The target was a bacterial BMC domain-containing protein, possibly a single domain of it, with the sequence: MAEQALGLVETLGFVGAVEAGDAALKAARVELKGYELATGGLVTVEIVGGVGAVQAAVEAGATAASQVGQLVSKHVIPRPHEELSKILKKQDKATKPPAEAPETHDDLKRMTVPQLRKLARSTKGIGATGRQISDMRKSDLLERIRTARQKG

The starting design, a 90-residue minibinder, had the sequence: GRYFLDANNPRVQRFFRVIRSIIKKYGPEKYQENREEVHKEIGKEALKMLEETGDPENPELKKFAEKGAKDSSGFSYLFALLAFFEKKKN

Modelled complex:
């Protein structure tokens, strides 16, 4: 990692990033490390490999991204320090949504299947066993919860 | 928040292959003329993948995916991928 070059192709939107990654892999012997998504729809493709390969990959990737619309920037870092690689790989903590018992049917539609299963298990009059709830699809869970709530 | 999608994650790889297939259908020159349709199509595939799992961890990302399938802006389908590819260190 520390001895490999790092290529960065920043796009607005995911489509450009996908095309950049594809073109980069086709243009040179590089690996894609991953994609960082940031606010405002910015996506950064991270490319690693030998410096010459990364230079070629970044150029090809940037060209491909521009053809689908929205290249923002490109960079090659020939010898990134380990701390820089960690920062570029950083992961924001995804905050779990505080999806509590929703008040409306539209709120229920926004819940995940595990959340709906938990709600169904805690809903009086649901009329289903825990095993049945585990096997239900989202639409079935929604209808069963709605029916139980209307009775109550 | 910020999200990182690991290129070695098989779901990331699969979704990216689907996106590339859709982009190739229009070609790079016609993507800009058909941006709304491309983004809507990508959003539909994101929703299909979410429904196939049946168990997304993040309802806000699912909401964004559902909005992205209807909305040609494209931002919301970016976050739908995170419902399928979330890192364990939330």
């Amino acid at each position: 990692m520390a001895e490999q070059a790092l290529g960065l192709v920043e796009t607005l939107g995911f489509v450009g990033a996908v095309e950049a990654g594809d073109a980069a892999l086709k243009a040179a012997r590089v690996e894609l490390k991953g994609y960082e998504l940031a606010t405002g729809g910015l996506v950064t493709v991270e490319i690693v490999g030998g410096v010459g390969a990364v230079q070629a990959a970044v150029e090809a990737g940037a060209t491909a991204a521009s053809q689908v619309g929205q290249l923002v920037s490109k960079h090659v870092i020939p010898r990134p320090h380990e701390e820089l690689s960690k920062i570029l790989k950083k992961q924001d903590k995804a905050t779990k949504p505080p999806a509590e018992a929703p008040e409306t049917h539209d709120d229920l539609k926004r819940m995940t299947v595990p959340q709906l299963r938990k709600l169904a298990r805690s809903t009086k009059g649901i009329g289903a066993t825990g095993r049945q709830i585990s096997d239900m699809r989202k639409s079935d869970l929604l209808e069963r919860i709605r029916t139980a709530r209307q009775k109550g | 928040g910020r999200y990182f999608l690991d290129a070695n994650n098989p779901r990331v790889q699969r979704f990216f292959r689907v996106i590339r297939s859709i982009i190739k259908k229009y070609g790079p020159e016609k993507y800009q003329e058909n941006r709304e349709e491309v983004h809507k199509e990508i959003g539909k595939e994101a929703l299909k993948m979410l429904e196939e799992t049946g168990d997304p961890e993040n309802p806000e990302l699912k909401k964004f995916a559902e909005k992205g399938a209807k909305d040609s802006s494209g931002f919301s389908y970016l976050f739908a991928l995170l419902a399928f590819f979330e890192k364990k260190k939330n």

The site on the target combined a strand running from L32 to T39 with a helical surface, where nonpolar F14, V15, V18 and V68 lay near acidic E19 and D22. The binder's first strand paired with the target strand through backbone hydrogen bonds, while its first and fourth helices covered target F14. All structures and binding outcomes described here were predictions, with no experimental measurement behind them.

In the first step, the K89→D variant was predicted to bind about as well as the starting design. Neither side chain at this position near the binder's C-terminus held a steady contact with the target, which may explain why reversing the charge mattered little. The pose shifted and binder Y77 left target F14, but the starting sequence remained the working design.

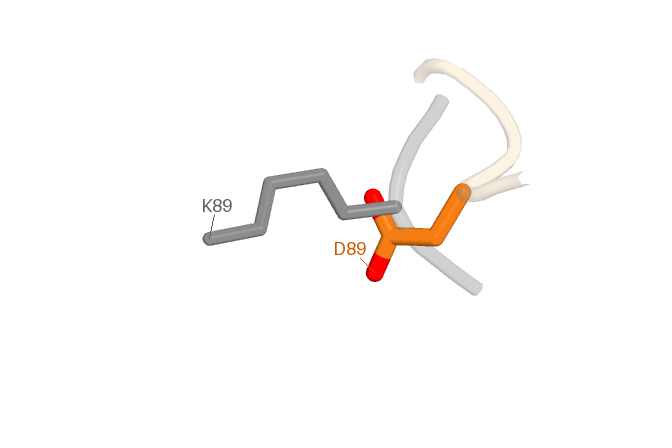
K89→D, with the old binder laid onto the new pose and no target residue close enough to draw; close-ups show old side chains in gray, new ones in orange and target residues in blue. The close-ups each come from a single predicted structure, whose polar contacts are dashed; some don't hold up in repeat predictions, and the text doesn't count them.

The second step combined D6→F, A7→L and K89→L, and the prediction was weaker binding. Binder A7 had rested against target L32 and formed a backbone hydrogen bond with K33, which binder D6 only grazed. Larger side chains might have crowded this end of the strand pairing, but the variant could not be placed with confidence, so its contacts were unknown. It was set aside.

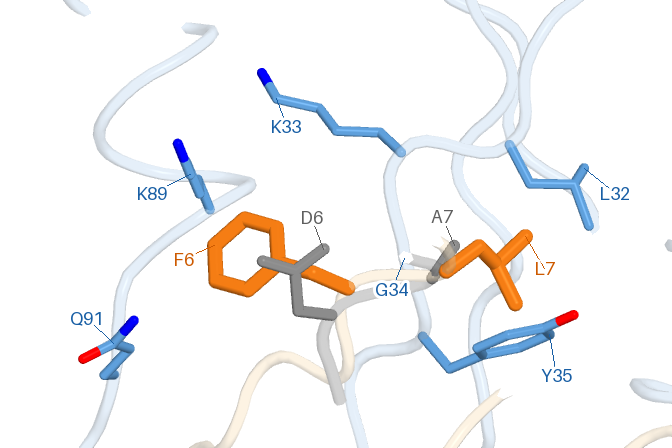
A7→L and D6→F, with the variant laid onto the earlier pose near target L32, K33, G34 and Y35.

Together, F4→Y, P28→R and F75→D appeared beneficial to predicted binding. On the binder's strand, Y4 still lay along target G34 and Y35, and added hydrogen bonds to E46 and the backbone of K33 and G34. In the loop after the first helix, P28 had merely leaned on target Q67, whereas R28 formed salt bridges with E19 and D22 and rested on V68. Binder D75 gave up only marginal contacts. The new polar interactions plausibly drove the gain, although no single replacement was isolated, and all three entered the working design.

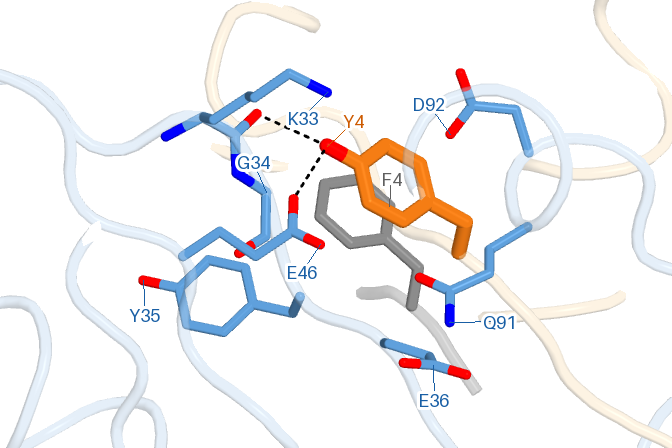
F4→Y beside target K33, G34, Y35, E36 and E46.

The variant carrying I42→G, F64→Y and L81→R was expected to bind far less avidly than the working design. None of these helical positions had been in firm contact with the target, and R81 only brushed target L37. Nearby, however, binder L78 lost target F14 and binder L82 lost L37. A helix-weakening glycine or a charge among nonpolar neighbors may have unsettled the bundle. The replacements were discarded.

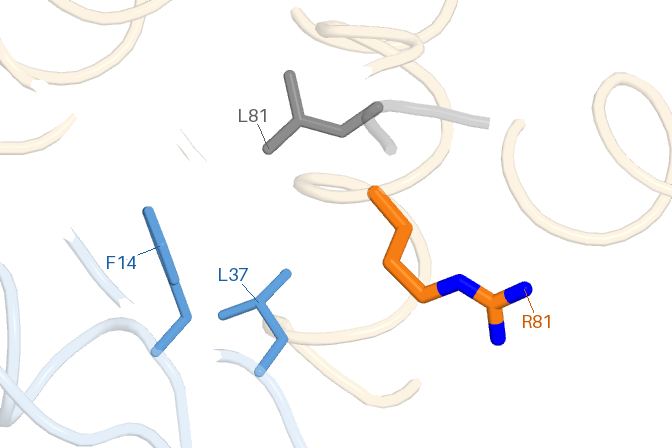
L81→R near target F14 and L37.

For R28→Q with Y77→W and L81→Y, the forecast was poorer binding. Binder Q28 stayed against target V68 but, being neutral, could not keep the salt bridges to E19 and D22. In the fourth helix, W77 gained contact with target F14, Y81 made no lasting contact, and L82 lost target L37. The missing charge was a likely contributor, and the working design stood.

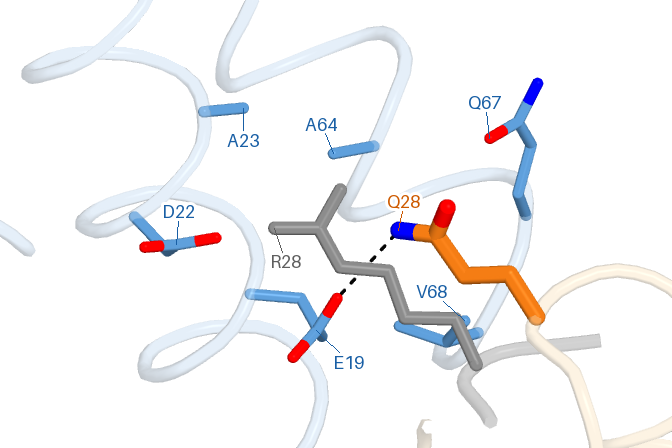
R28→Q among target E19, D22, Q67 and V68.

The set L5→H, N8→D and Y31→L appeared inconsequential for predicted binding. Binder H5 kept the backbone hydrogen bond to target Y35 and the contact with L37, but no longer nestled against F14 and Y35. Binder L31 retained target V68 while losing V15, and position 8 stayed out of contact. In the shifted pose, binder V12 and I19 picked up target Y35 and V15, and binder G1 paired with T39, perhaps offsetting the losses. The set was not kept.

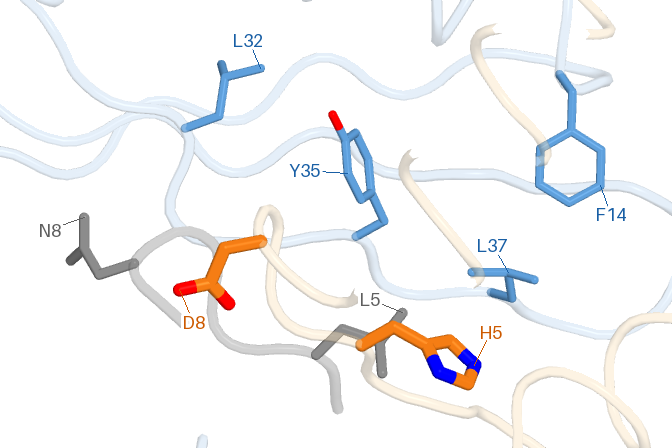
L5→H and N8→D near target F14, L32, Y35 and L37.

With R28→E alone, the variant was computed to bind less avidly than the working design. The glutamate still touched target V68, but it put a negative charge near E19 where arginine had bridged E19 and D22. The pose also moved, separating binder I19 from target F14. This single replacement suggested that the acidic patch favored a positive partner, and R28 was retained.

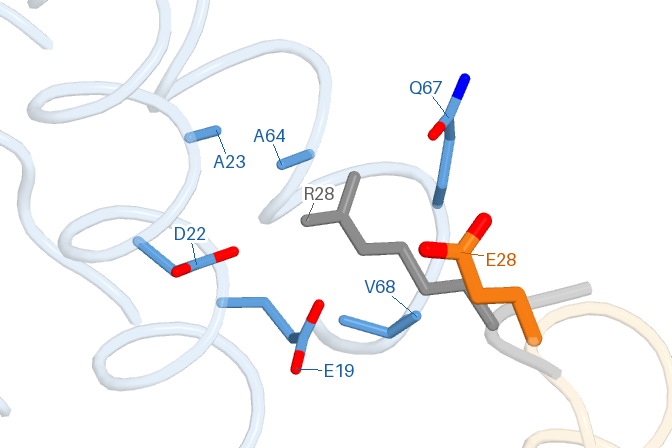
R28→E facing target E19, D22, Q67 and V68.

For F79→M, the prediction was essentially no change. Neither residue at this fourth-helix position engaged the target steadily, so exchanging one nonpolar side chain for another presumably left little to gain or lose, despite a shift in pose. The working design kept F79.

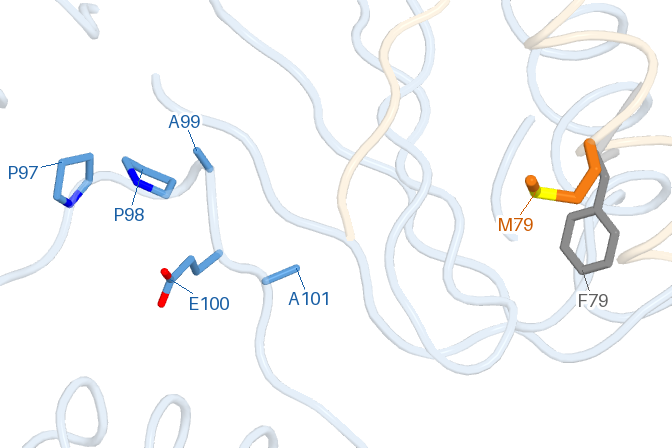
F79→M with target P97 through A101.

Combining Y3→R, I19→V and E86→Q seemed to make little difference in the model. Binder R3 preserved the hydrogen bond to target L37, as might be expected of a bond between backbones. The smaller V19 still reached target F14 and V18, and position 86 remained away from the interface. Binder L5 lost target F14 at no evident net cost, and none of the replacements was adopted.

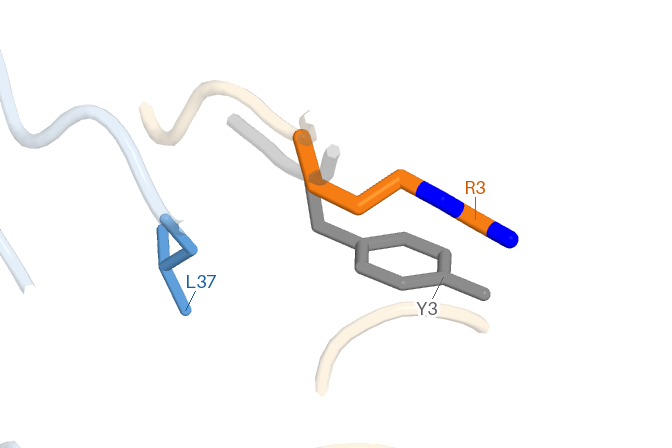
Y3→R beside target L37, with the old binder laid onto the new pose.

The Y3→W, A7→H and R28→N variant was predicted to bind less well than the working design. Binder W3 lay against target F14 and L37, but its backbone now paired with Y35 instead of L37, implying that the strand had slipped. Binder H7 lost the backbone bond to target K33 and moved toward G21, D22 and L25. Binder N28 exchanged the salt bridges for hydrogen bonds to the backbone of target S66 and G69. Either the altered register or the lost charge could have outweighed the new contacts, and the variant was dropped.

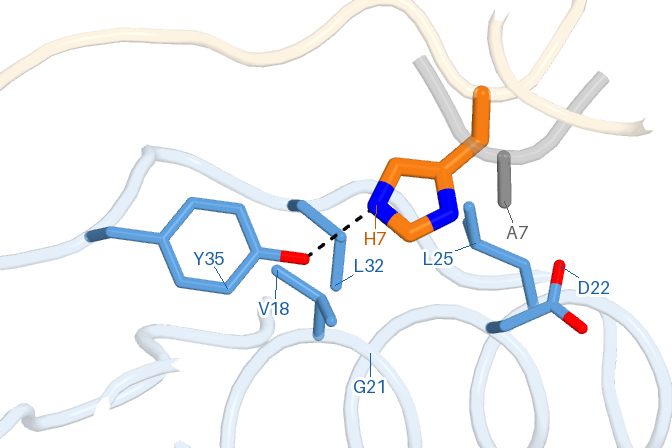
A7→H near target G21, D22, L25, L32 and Y35, with the old binder laid onto the new pose.

The modelled result for F64→I, D75→W and F79→W was weaker binding. Binder W75 came to rest on target G41, while I64 and W79, like their predecessors, made no steady contact. Binder Y4 lost its contact with target E36, but these small changes did not clearly explain the decline. The working design was unchanged.

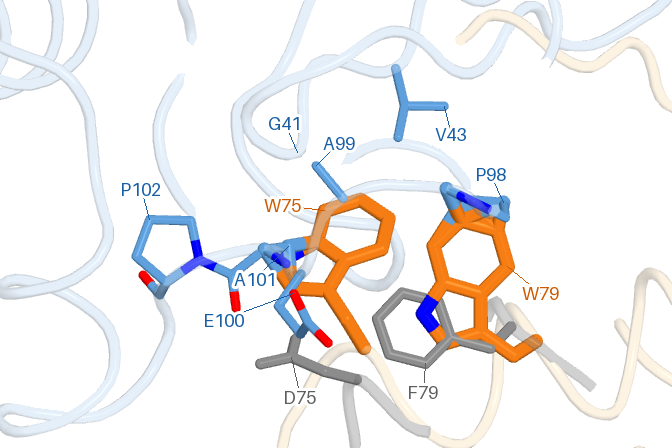
D75→W and F79→W with target G41, V43 and P98 through P102.

F79→R appeared to improve predicted binding. Like the phenylalanine, the arginine had no persistent target partner, and the only new contact lay elsewhere, between binder I19 and target V15. Since methionine here had changed little, the charge may have acted indirectly, but the contacts gave no firm explanation. R79 joined the working design.

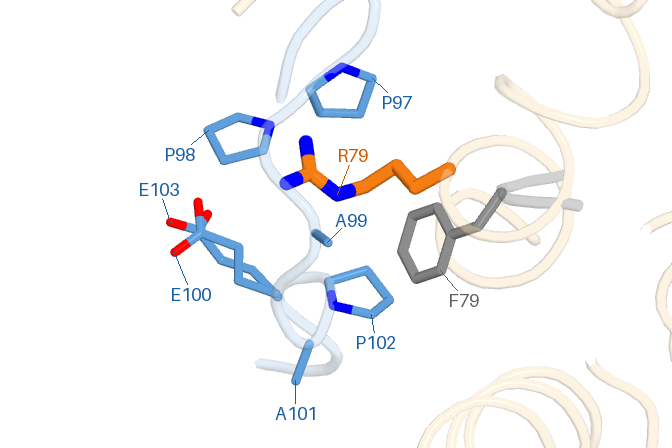
F79→R with target P97 through E103.

The variant pairing Y4→R with F16→A was expected to bind more avidly than the working design. Binder R4 turned the hydrogen bond with target E46 into a salt bridge and kept a bond to the backbone of K33. It gave up the tyrosine's contacts with target G34 through E36 and lay near the like charge of K33. In the first helix, A16 still touched target V18, while binder V12 took over the contact with Y35. The salt bridge, a closer fit of the helix, or both may have been responsible, and both replacements were carried forward.

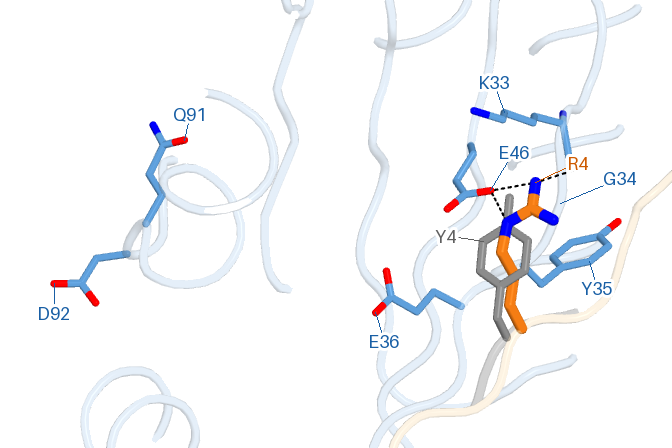
Y4→R beside target K33, G34, Y35, E36 and E46.

For R20→L, the prediction was reduced binding. In the binder's first helix, R20 had lain against target V18 and formed a salt bridge with D22. Leucine touched V18, E19 and D22 but offered the acids no countercharge, and binder R28 also lost its bridge to D22. New hydrogen bonds to target Q67 apparently did not compensate, so R20 stayed.

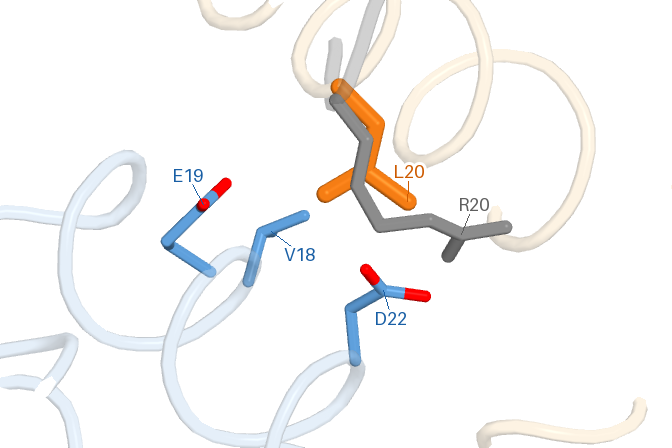
R20→L against target V18, E19 and D22.

R2→H, R20→L and Q32→K together appeared strongly detrimental to predicted binding. Target D22 again lost its bridges to binder positions 20 and 28. Binder H2 rested on target E36 and A38 without the salt bridge that R2 had made to E36, and K32, like the glutamine before it, only skimmed the region around target Q67. The decline exceeded that of R20→L alone, plausibly because another acid was left unpaired, though K32 could not be excluded. The set was rejected.

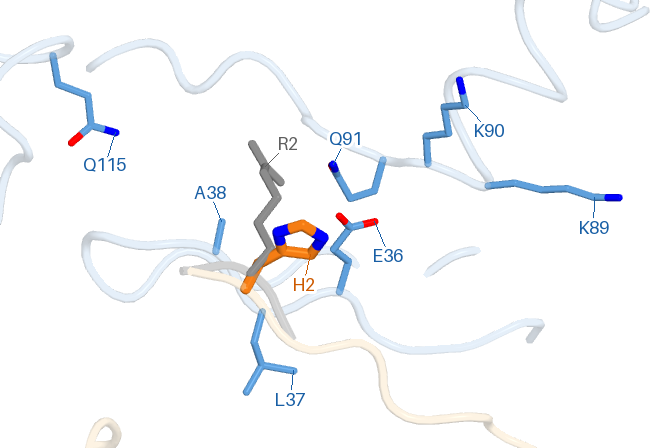
R2→H near target E36, L37 and A38.

The L82→A variant was computed to bind about as well as the working design. The leucine in the binder's fourth helix had made only glancing contact with target L37. After a shift in pose, the alanine touched target F14, while binder L78 lost L37. These exchanges seemed to balance, and L82 was left in place.

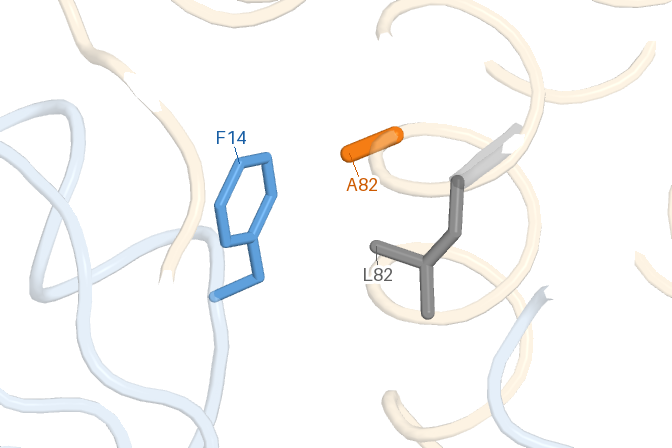
L82→A near target F14, with the old binder laid onto the new pose.

For R2→H with H39→E, much weaker binding was predicted. Histidine, mostly uncharged at neutral pH, again failed to preserve the salt bridge to target E36 and touched only A38. Binder E39, in the second helix, lost a faint contact with target V15, and binder L5, F15 and R20 came away from target Y35, F14 and V18, respectively. Both variants containing H2 had thus fared badly, which implicated the loss of R2 without isolating it. Neither replacement was kept.

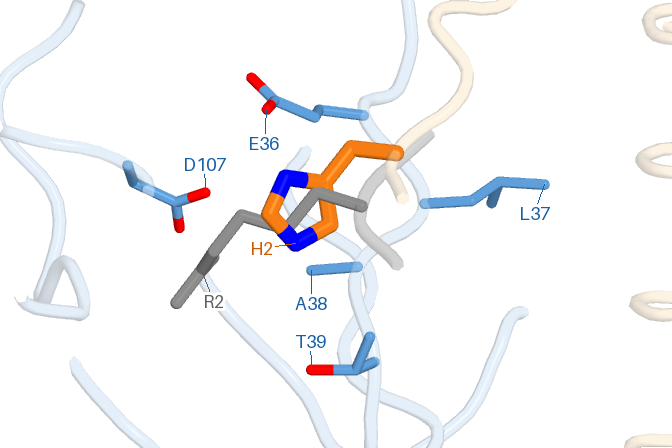
R2→H near target E36 through T39, with the old binder laid onto the new pose.

The best design overall was the one from the thirteenth step, differing from the start by F4→R, F16→A, P28→R, F75→D and F79→R. It was predicted to bind far better than the starting design, with a confidently modelled interface, and its sequence was: GRYRLDANNPRVQRFARVIRSIIKKYGREKYQENREEVHKEIGKEALKMLEETGDPENPELKKFAEKGAKDSSGDSYLRALLAFFEKKKN

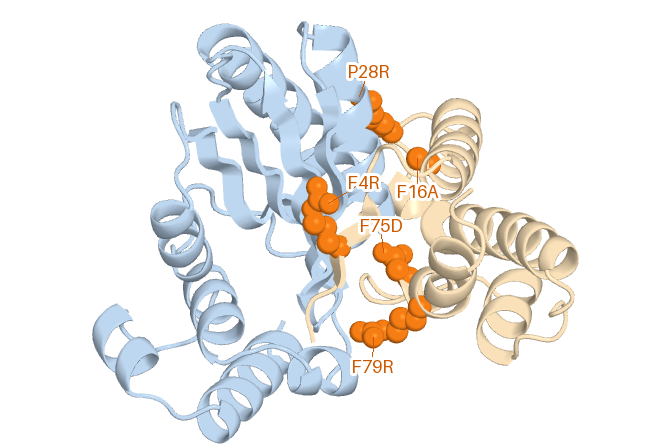
The final complex, with the target in pale blue, the binder in pale orange and side chains differing from the start as orange spheres.

Overall, the predictions favored a binder that paired with the target's strand, covered its nonpolar patch and met its acidic residues with arginine. Binder positions 3, 5 and 7 supplied backbone hydrogen bonds to target L37, Y35 and K33. Positions 3 and 5 tolerated some variation, whereas both variants that enlarged A7 fared worse, albeit alongside other replacements. Binder L5, V12, F15, I19, I23, Y31 and L78 provided nonpolar cover for target F14, V15, V18, Y35, L37 and V68, and alanine sufficed at position 16.

The clearest predicted preferences were for binder R20 and R28 opposite target E19 and D22, with less direct support for R2 opposite E36 and R4 opposite E46. Arginine was also favored at binder position 79, for reasons that remained unclear. The predictions argued against neutral or acidic side chains at positions 2, 20 and 28, and for caution with changes that could shift the strand register or loosen the helices, even at positions that did not touch the target.